Designing a minibinder against Micromonospora flavin reductase

An aspartate sits in a loop at the edge of this site on flavin reductase from Micromonospora, placing a negative charge beside a helical surface rich in alanine, threonine and other uncharged residues. Our binder is a helical protein of 70 residues. All structures and binding effects described here come from a predictive model, not from experiments.

The target sequence is: MSRRRPEHAPSRPTWRCRNCGVAWPCSAAKLRLLGEYRDDRTALLVHLATLYAEATAQLGDGASAVGLFDRFVSWARARG

The starting binder is: SKRERDKAEKLYLIREARKVFTQLRANGLEPDRLEDLIIDFAAAIGDAAKLRRKFNELERILPRVKRAAQ

Predicted starting complex, target first:
């Protein structure tokens, strides 16, 4: 029996949350990521950039590249 | 194909940039400046040629930061 699944992980190639079904990252995924990387924002941003590159390859990178950057990466910027 | 080649190059550049960011952090680059470099690099992911230019800039920055850390 599976006892544990990655919570709020993205599905591929659709990049929807496996738990919520909404576009990943969902609010819960964002909260978990901020908590997991609370002491290492650099690692979080690099991780998100890696996912962004994978997602652009799977969702297309034409006119929506700006939207995908904000969706995947820019939400995690430190406040200023 | 060009599309597949661009995708492979982007993933390669991101993997190599991750190594550079790790080294920049290890050599004491200020966290806010490191974040700016990461964000600037990530914003170029949509364009393989632009991403390569941004990676080349990171490679030039690294040795300067290493010298300043000595």
């Amino acid at each position: 029996m599976s006892r544990r699944r990655p919570e709020h992980a993205p599905s591929r190639p659709t990049w929807r949350c496996r738990n919520c079904g909404v576009a990943w990252p969902c609010s819960a995924a964002k909260l978990r990521l901020l908590g997991e990387y609370r002491d290492d924002r650099t690692a979080l941003l690099v991780h998100l950039a890696t996912l962004y590159a994978e997602a652009t390859a799977q969702l297309g990178d034409g006119a929506s590249a700006v939207g995908l950057f904000d969706r995947f990466v820019s939400w995690a910027r430190a406040r200023g | 194909s060009k599309r597949e080649r661009d995708k492979a190059e982007k993933l390669y550049l991101i993997r190599e940039a991750r190594k550079v960011f790790t080294q920049l952090r290890a050599n004491g680059l200020e966290p806010d400046r490191l974040e700016d470099l990461i964000i600037d690099f990530a914003a170029a992911i949509g364009d393989a040629a632009k991403l390569r230019r941004k990676f080349n800039e990171l490679e030039r920055i690294l040795p300067r930061v290493k010298r300043a850390a000595q």

On the binder's first helix, Lys7 meets target Ala57, Ile14 meets Thr50, Arg18 and Phe21 share Val46, and Arg25 forms a salt bridge with that aspartate, Asp40. On its second helix, Glu35, Ile38, Ile39, Ala42, Ala43 and Ile45 cover a target surface that includes Leu45, Tyr52, Phe69 and Arg77. Each variant is made from, and compared with, the best design so far, called the reference.

Lysine in place of binder Ile45 gives a large predicted loss. Isoleucine rests against target Ala49, Tyr52 and Ala53, whereas the lysine variant cannot be placed reliably. Burying a charge in this largely nonpolar patch is probably costly.

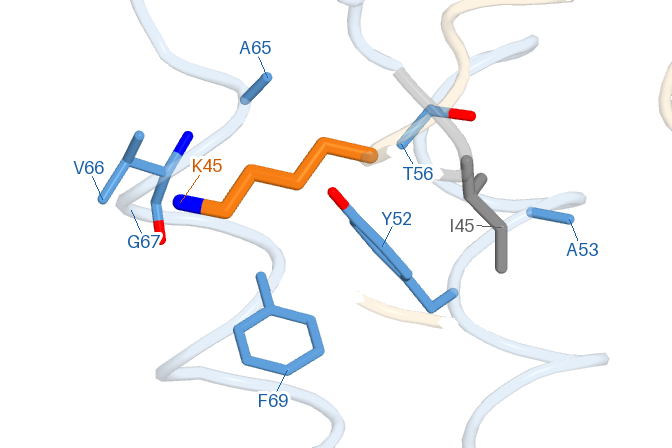
Lysine (orange) replaces binder Ile45 (gray), overlaid on the reference pose, with target Tyr52, Ala53, Thr56 and Phe69 in blue. These views use one predicted model apiece and draw its polar contacts as dashes; the text follows the consensus of the predictions, so the two can differ.

With leucine in place of binder Glu35, the design is much less likely to bind, by the model. Glutamate touches target Leu45 and Arg77 and hydrogen-bonds to the backbone of Ala78. A leucine side chain cannot make that bond, which may be why no dependable pose emerges.

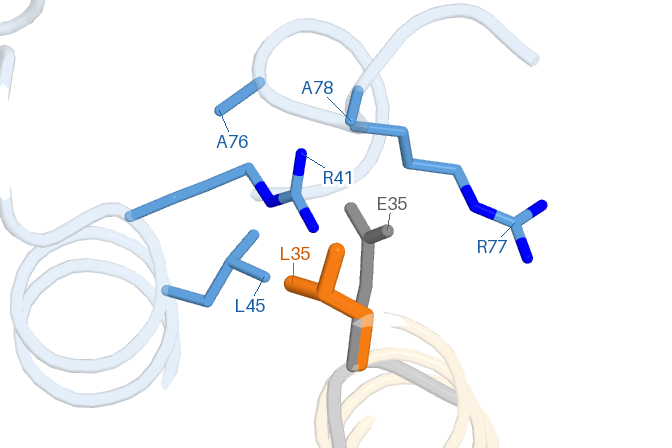
Leucine replaces binder Glu35, overlaid on the reference pose near target Leu45, Arg77 and Ala78.

Isoleucine in place of binder Glu35 is predicted to be strongly deleterious, and the pose is again uncertain. Two differently branched hydrocarbons fare alike, suggesting that the problem is the missing polar group.

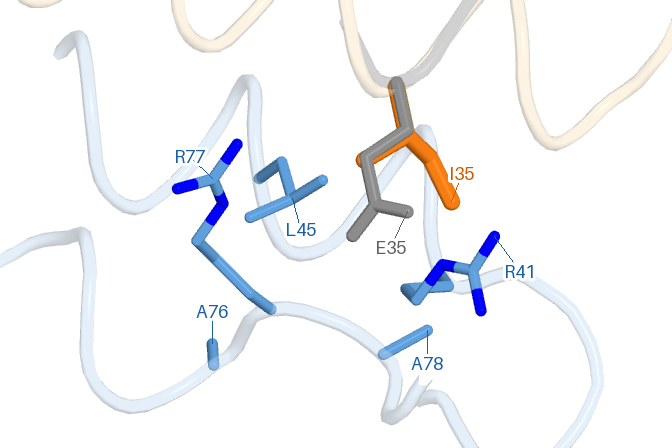
Isoleucine replaces binder Glu35, overlaid on the reference pose near target Leu45, Arg77 and Ala78.

Phenylalanine in place of binder Ile38 is predicted to weaken binding greatly. Isoleucine lies against target Thr42 and Leu45, while the ring meets Leu45, Val46 and Ala49. Meanwhile binder Ile14 loses target Thr50, and binder Phe21 loses Val46. The extra bulk seems to push the first helix away.

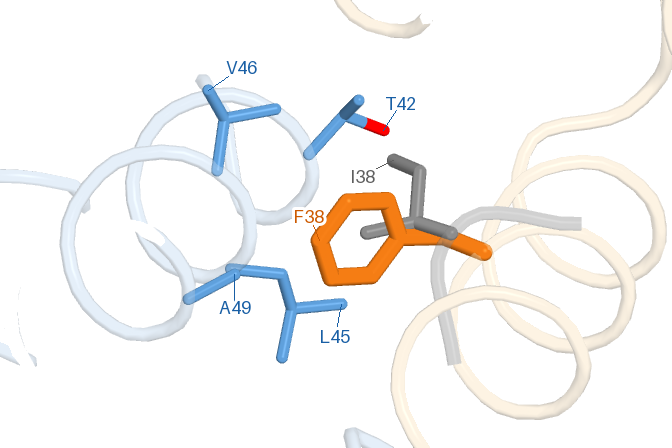
Phenylalanine replaces binder Ile38 beside target Thr42, Leu45, Val46 and Ala49.

Valine in place of binder Arg25 brings a large predicted loss. Short and uncharged, valine cannot reproduce the salt bridge to target Asp40, and the model finds no convincing arrangement. The charge pair probably anchors this end of the helix.

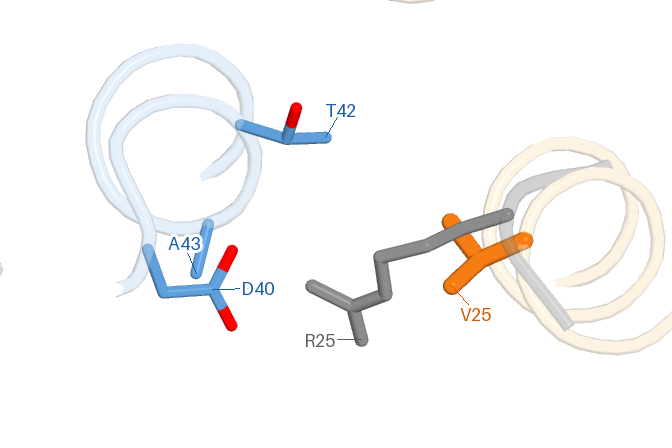
Valine replaces binder Arg25 near target Asp40, Thr42 and Ala43.

Lysine in place of binder Ala43 is predicted to be neutral, so alanine stays. Both touch target Phe69. Lysine can plausibly offer its hydrocarbon stem to the ring while keeping its charge in water.

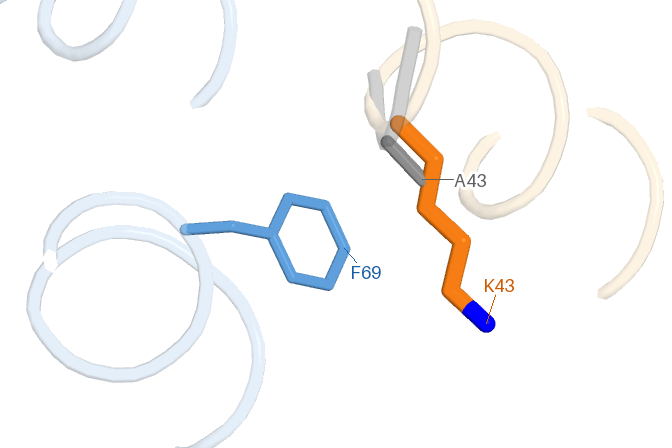
Lysine replaces binder Ala43 beside target Phe69.

Tryptophan in place of binder Arg18 makes the design far less likely to bind, by the model. Arginine leans on target Val46, but the variant has no trustworthy pose. A broad, rigid ring may not fit where a slender, flexible chain does.

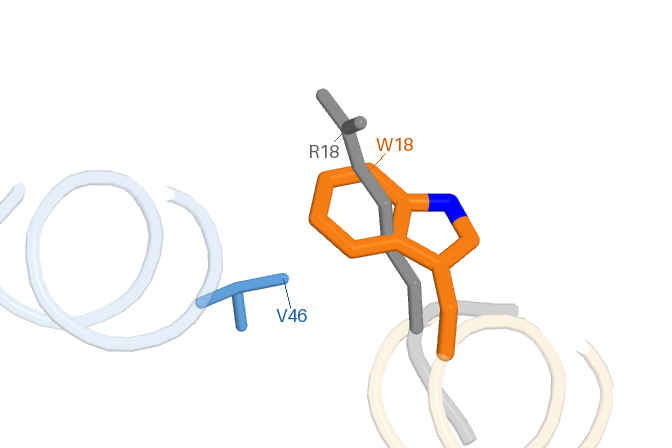
Tryptophan replaces binder Arg18 near target Val46.

Methionine in place of binder Ile38 is predicted to be strongly deleterious. The fit against target Thr42 and Leu45 gives way to an uncertain placement. Taken with phenylalanine, this suggests that the position needs isoleucine's compact, branched shape as well as its hydrophobicity.

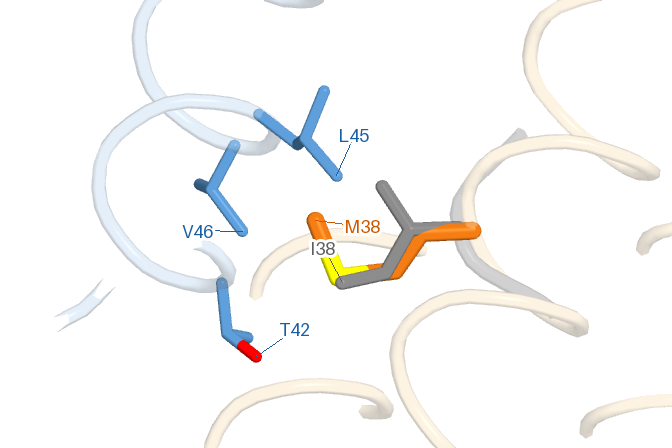
Methionine replaces binder Ile38 near target Thr42, Leu45 and Val46.

Methionine in place of binder Ile14 gives a predicted gain. Where isoleucine reaches only target Thr50, methionine also covers Ala49 and Ala53. Alanines leave a shallow nonpolar surface on a helix, and a longer, flexible chain appears well suited to lying along it. This variant becomes the reference.

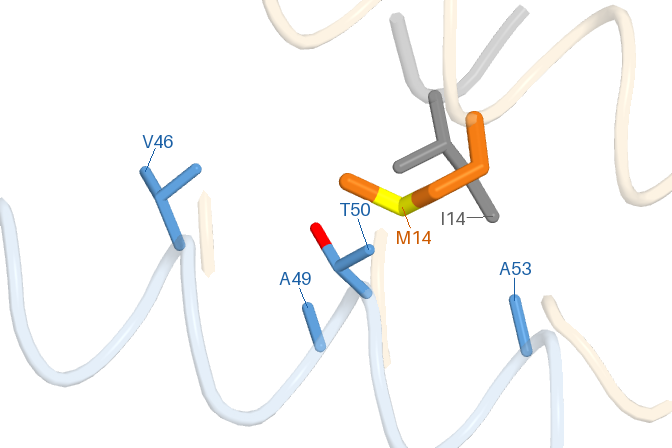
Methionine replaces binder Ile14 beside target Ala49, Thr50 and Ala53.

Aspartate in place of binder Glu35 is predicted to strengthen binding. It keeps the contact with target Leu45 but trades the hydrogen bond to the Ala78 backbone for one to Thr42, against which it also rests. Binder Arg25 now touches Thr42 too. The shorter acid may let this end settle closer while retaining the polar group that leucine and isoleucine lack. The reference now carries Met14 and Asp35.

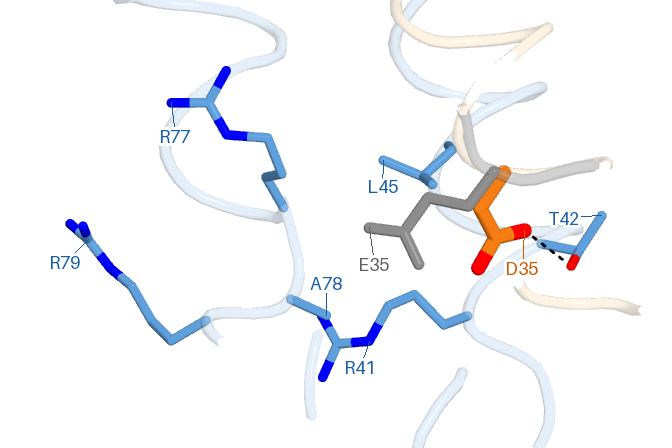
Aspartate replaces binder Glu35 among target Thr42, Leu45, Arg77 and Ala78.

Lysine in place of binder Arg25 leaves predicted binding about the same, and arginine is kept. The contact with target Thr42 goes, but the salt bridge to Asp40 survives. Set beside valine, this points to a positive charge with enough reach as the main requirement.

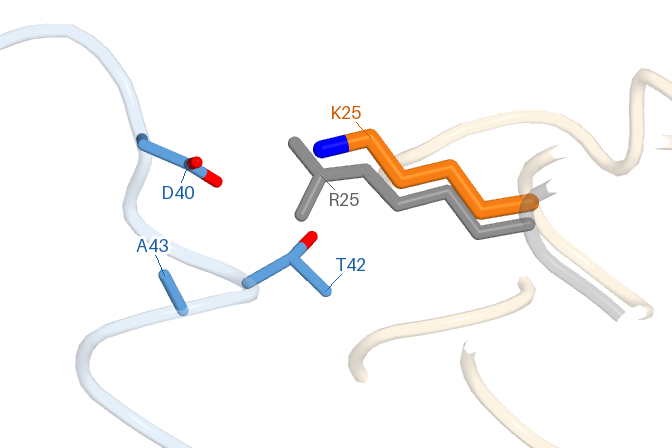
Lysine replaces binder Arg25 near target Asp40, Thr42 and Ala43.

Arginine in place of binder Leu11 is predicted to be neutral and is not adopted. In the current reference leucine touches target Ala53, while arginine finds no lasting partner. That contact apparently contributes little.

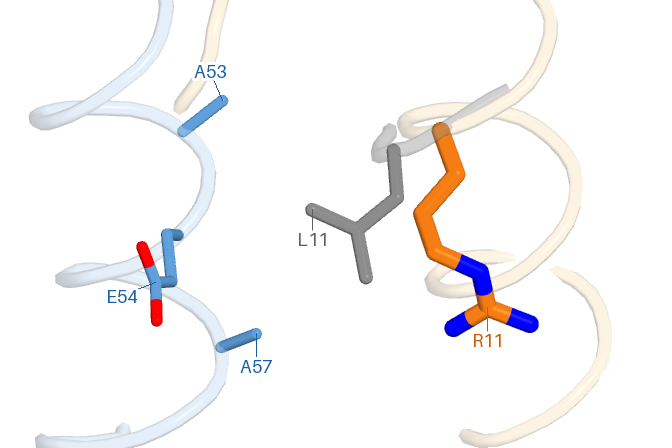
Arginine replaces binder Leu11 near target Ala53, Glu54 and Ala57.

With methionine in place of binder Leu34, the design is about as likely to bind, by the model. Either side chain meets target Thr42, so their similar size and nonpolar character seem sufficient. Leucine stays.

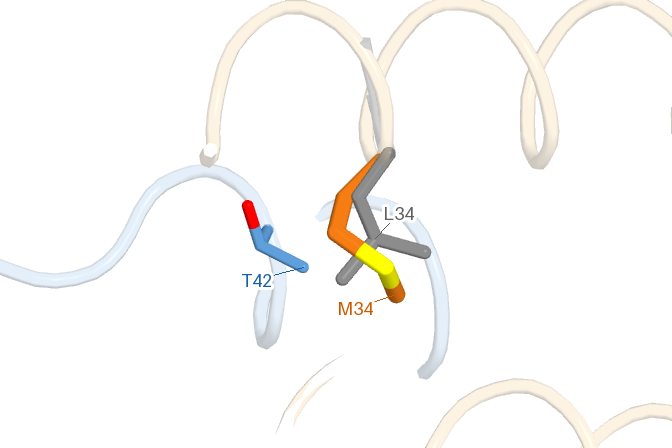
Methionine replaces binder Leu34 beside target Thr42.

Methionine in place of binder Ile45 brings no clear predicted gain or loss. It holds target Tyr52 and Ala53 and exchanges Ala49 for Thr56. Shifting along the target helix looks like an even trade, and the reference stands.

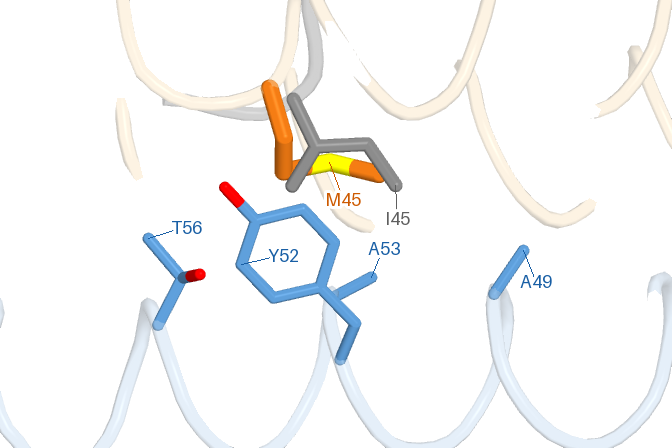
Methionine replaces binder Ile45 beside target Ala49, Tyr52, Ala53 and Thr56.

Arginine in place of binder Lys7 has little predicted effect and is not carried forward. Both long, positive side chains touch target Ala57, whose methyl group presumably has no use for arginine's extra hydrogen-bond donors.

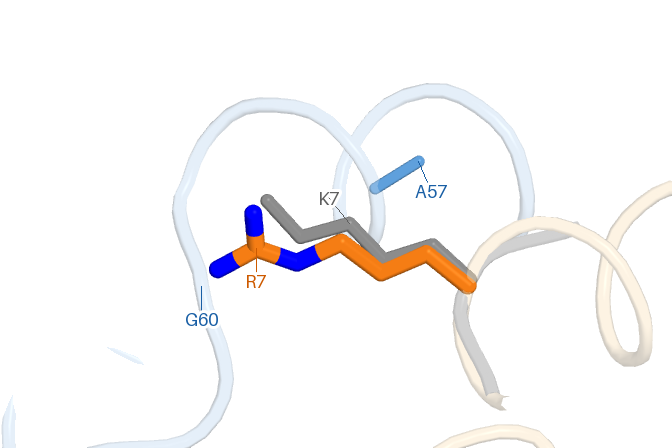
Arginine replaces binder Lys7 near target Ala57 and Gly60.

Lysine in place of binder Arg18 is predicted to be neutral, so arginine remains. Lysine still lies against target Val46, although binder Arg25 slips off Thr42. Unlike tryptophan, both residues offer a narrow, flexible stem, which is probably what fits here.

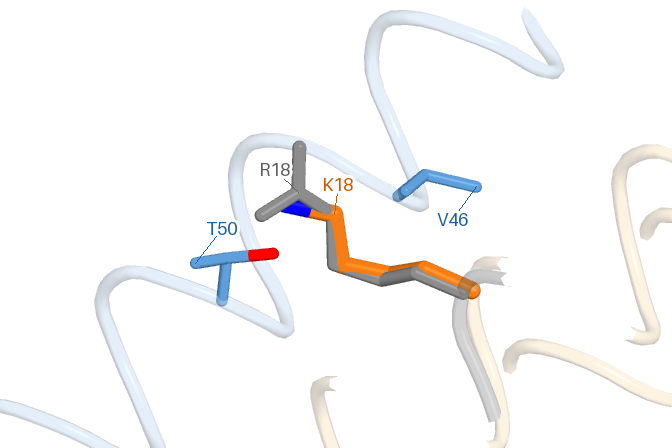
Lysine replaces binder Arg18 near target Val46 and Thr50.

Serine in place of binder Phe21 produces a large predicted loss. Phenylalanine only grazes target Val46 in this reference, as does serine, so direct contact does not explain the result. Elsewhere, binder Leu11 and Met14 lose target Ala53, and binder Arg25 loses Thr42. The ring may brace the binder's own fold and so position the first helix.

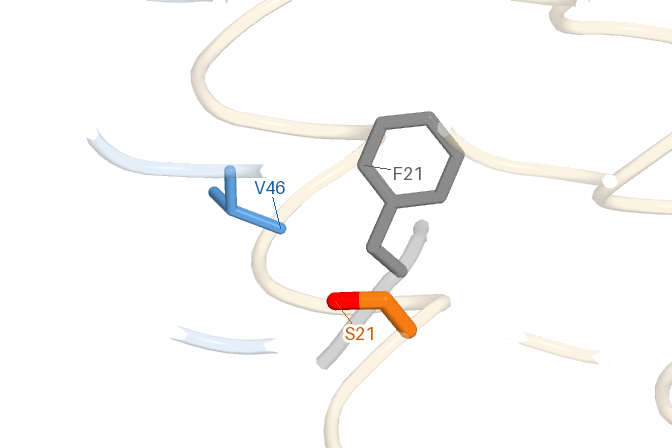
Serine replaces binder Phe21 near target Val46.

Leucine in place of binder Ile45 leaves predicted binding essentially unchanged. It keeps target Tyr52 and Ala53 and gives up Ala49, while binder Ile39 picks up target Phe69. A similarly sized aliphatic chain seems easily accommodated, but isoleucine is retained.

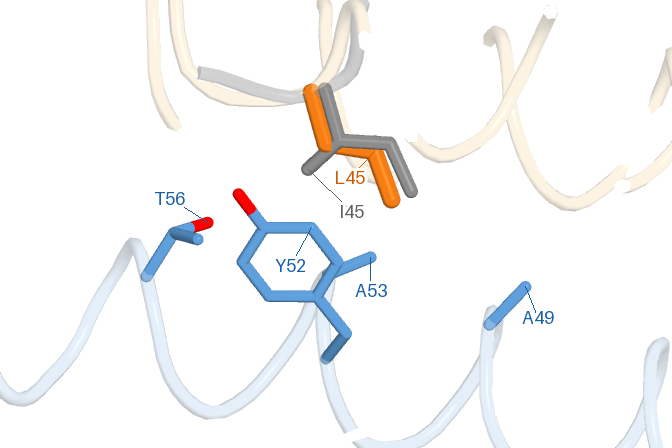
Leucine replaces binder Ile45 beside target Ala49, Tyr52, Ala53 and Thr56.

Tyrosine in place of binder Ile45 is predicted to weaken binding. Like methionine, it keeps target Tyr52 and Ala53 and trades Ala49 for Thr56. Here, however, binder Leu11, Met14 and Arg25 lose target Ala53, Thr50 and Thr42, respectively. The bulky ring may tilt the binder and loosen its first helix.

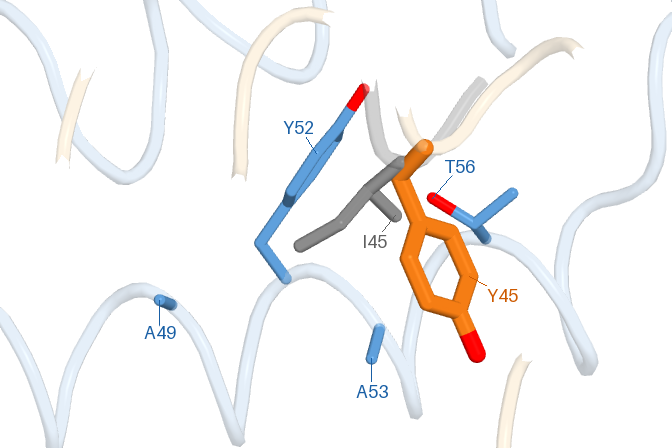
Tyrosine replaces binder Ile45 beside target Ala49, Tyr52, Ala53 and Thr56.

The best design overall has methionine in place of Ile14 and aspartate in place of Glu35. Its interface is confidently predicted, and by the model it is much more likely to bind than the starting binder.

Its sequence is: SKRERDKAEKLYLMREARKVFTQLRANGLEPDRLDDLIIDFAAAIGDAAKLRRKFNELERILPRVKRAAQ

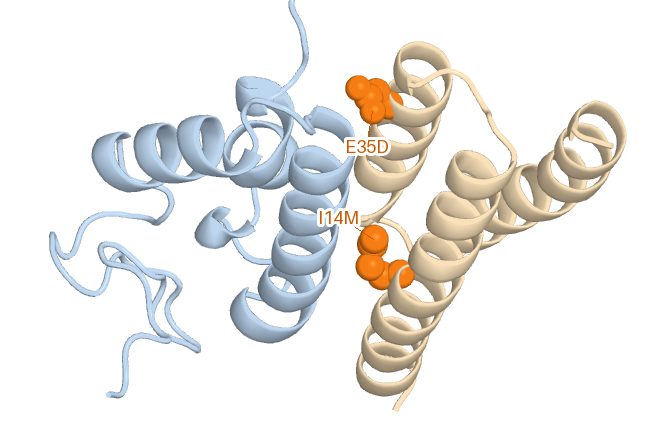
The final complex shows the target in pale blue and the binder in pale orange, with binder Met14 and Asp35 as orange spheres.

For this target, the predictions favor a closely fitted nonpolar center with polar anchors at one end. In the center, binder position 14 benefits from methionine spanning target Ala49, Thr50 and Ala53. Binder position 38 prefers isoleucine against target Leu45 and Val46, while binder position 45 accepts isoleucine, leucine or methionine against target Tyr52 and Ala53. At the polar end, they favor arginine or lysine at binder position 25 to pair with target Asp40, and aspartate at 35 to hydrogen-bond with target Thr42. They also favor keeping binder Phe21, probably as structural support, and a slender arginine or lysine at 18.

Binder positions 7, 11, 34 and 43 each tolerate the one alternative tried. The changes to avoid, by the model, are lysine or tyrosine at 45, phenylalanine or methionine at 38, nonpolar replacements at 25 or 35, tryptophan at 18 and serine at 21.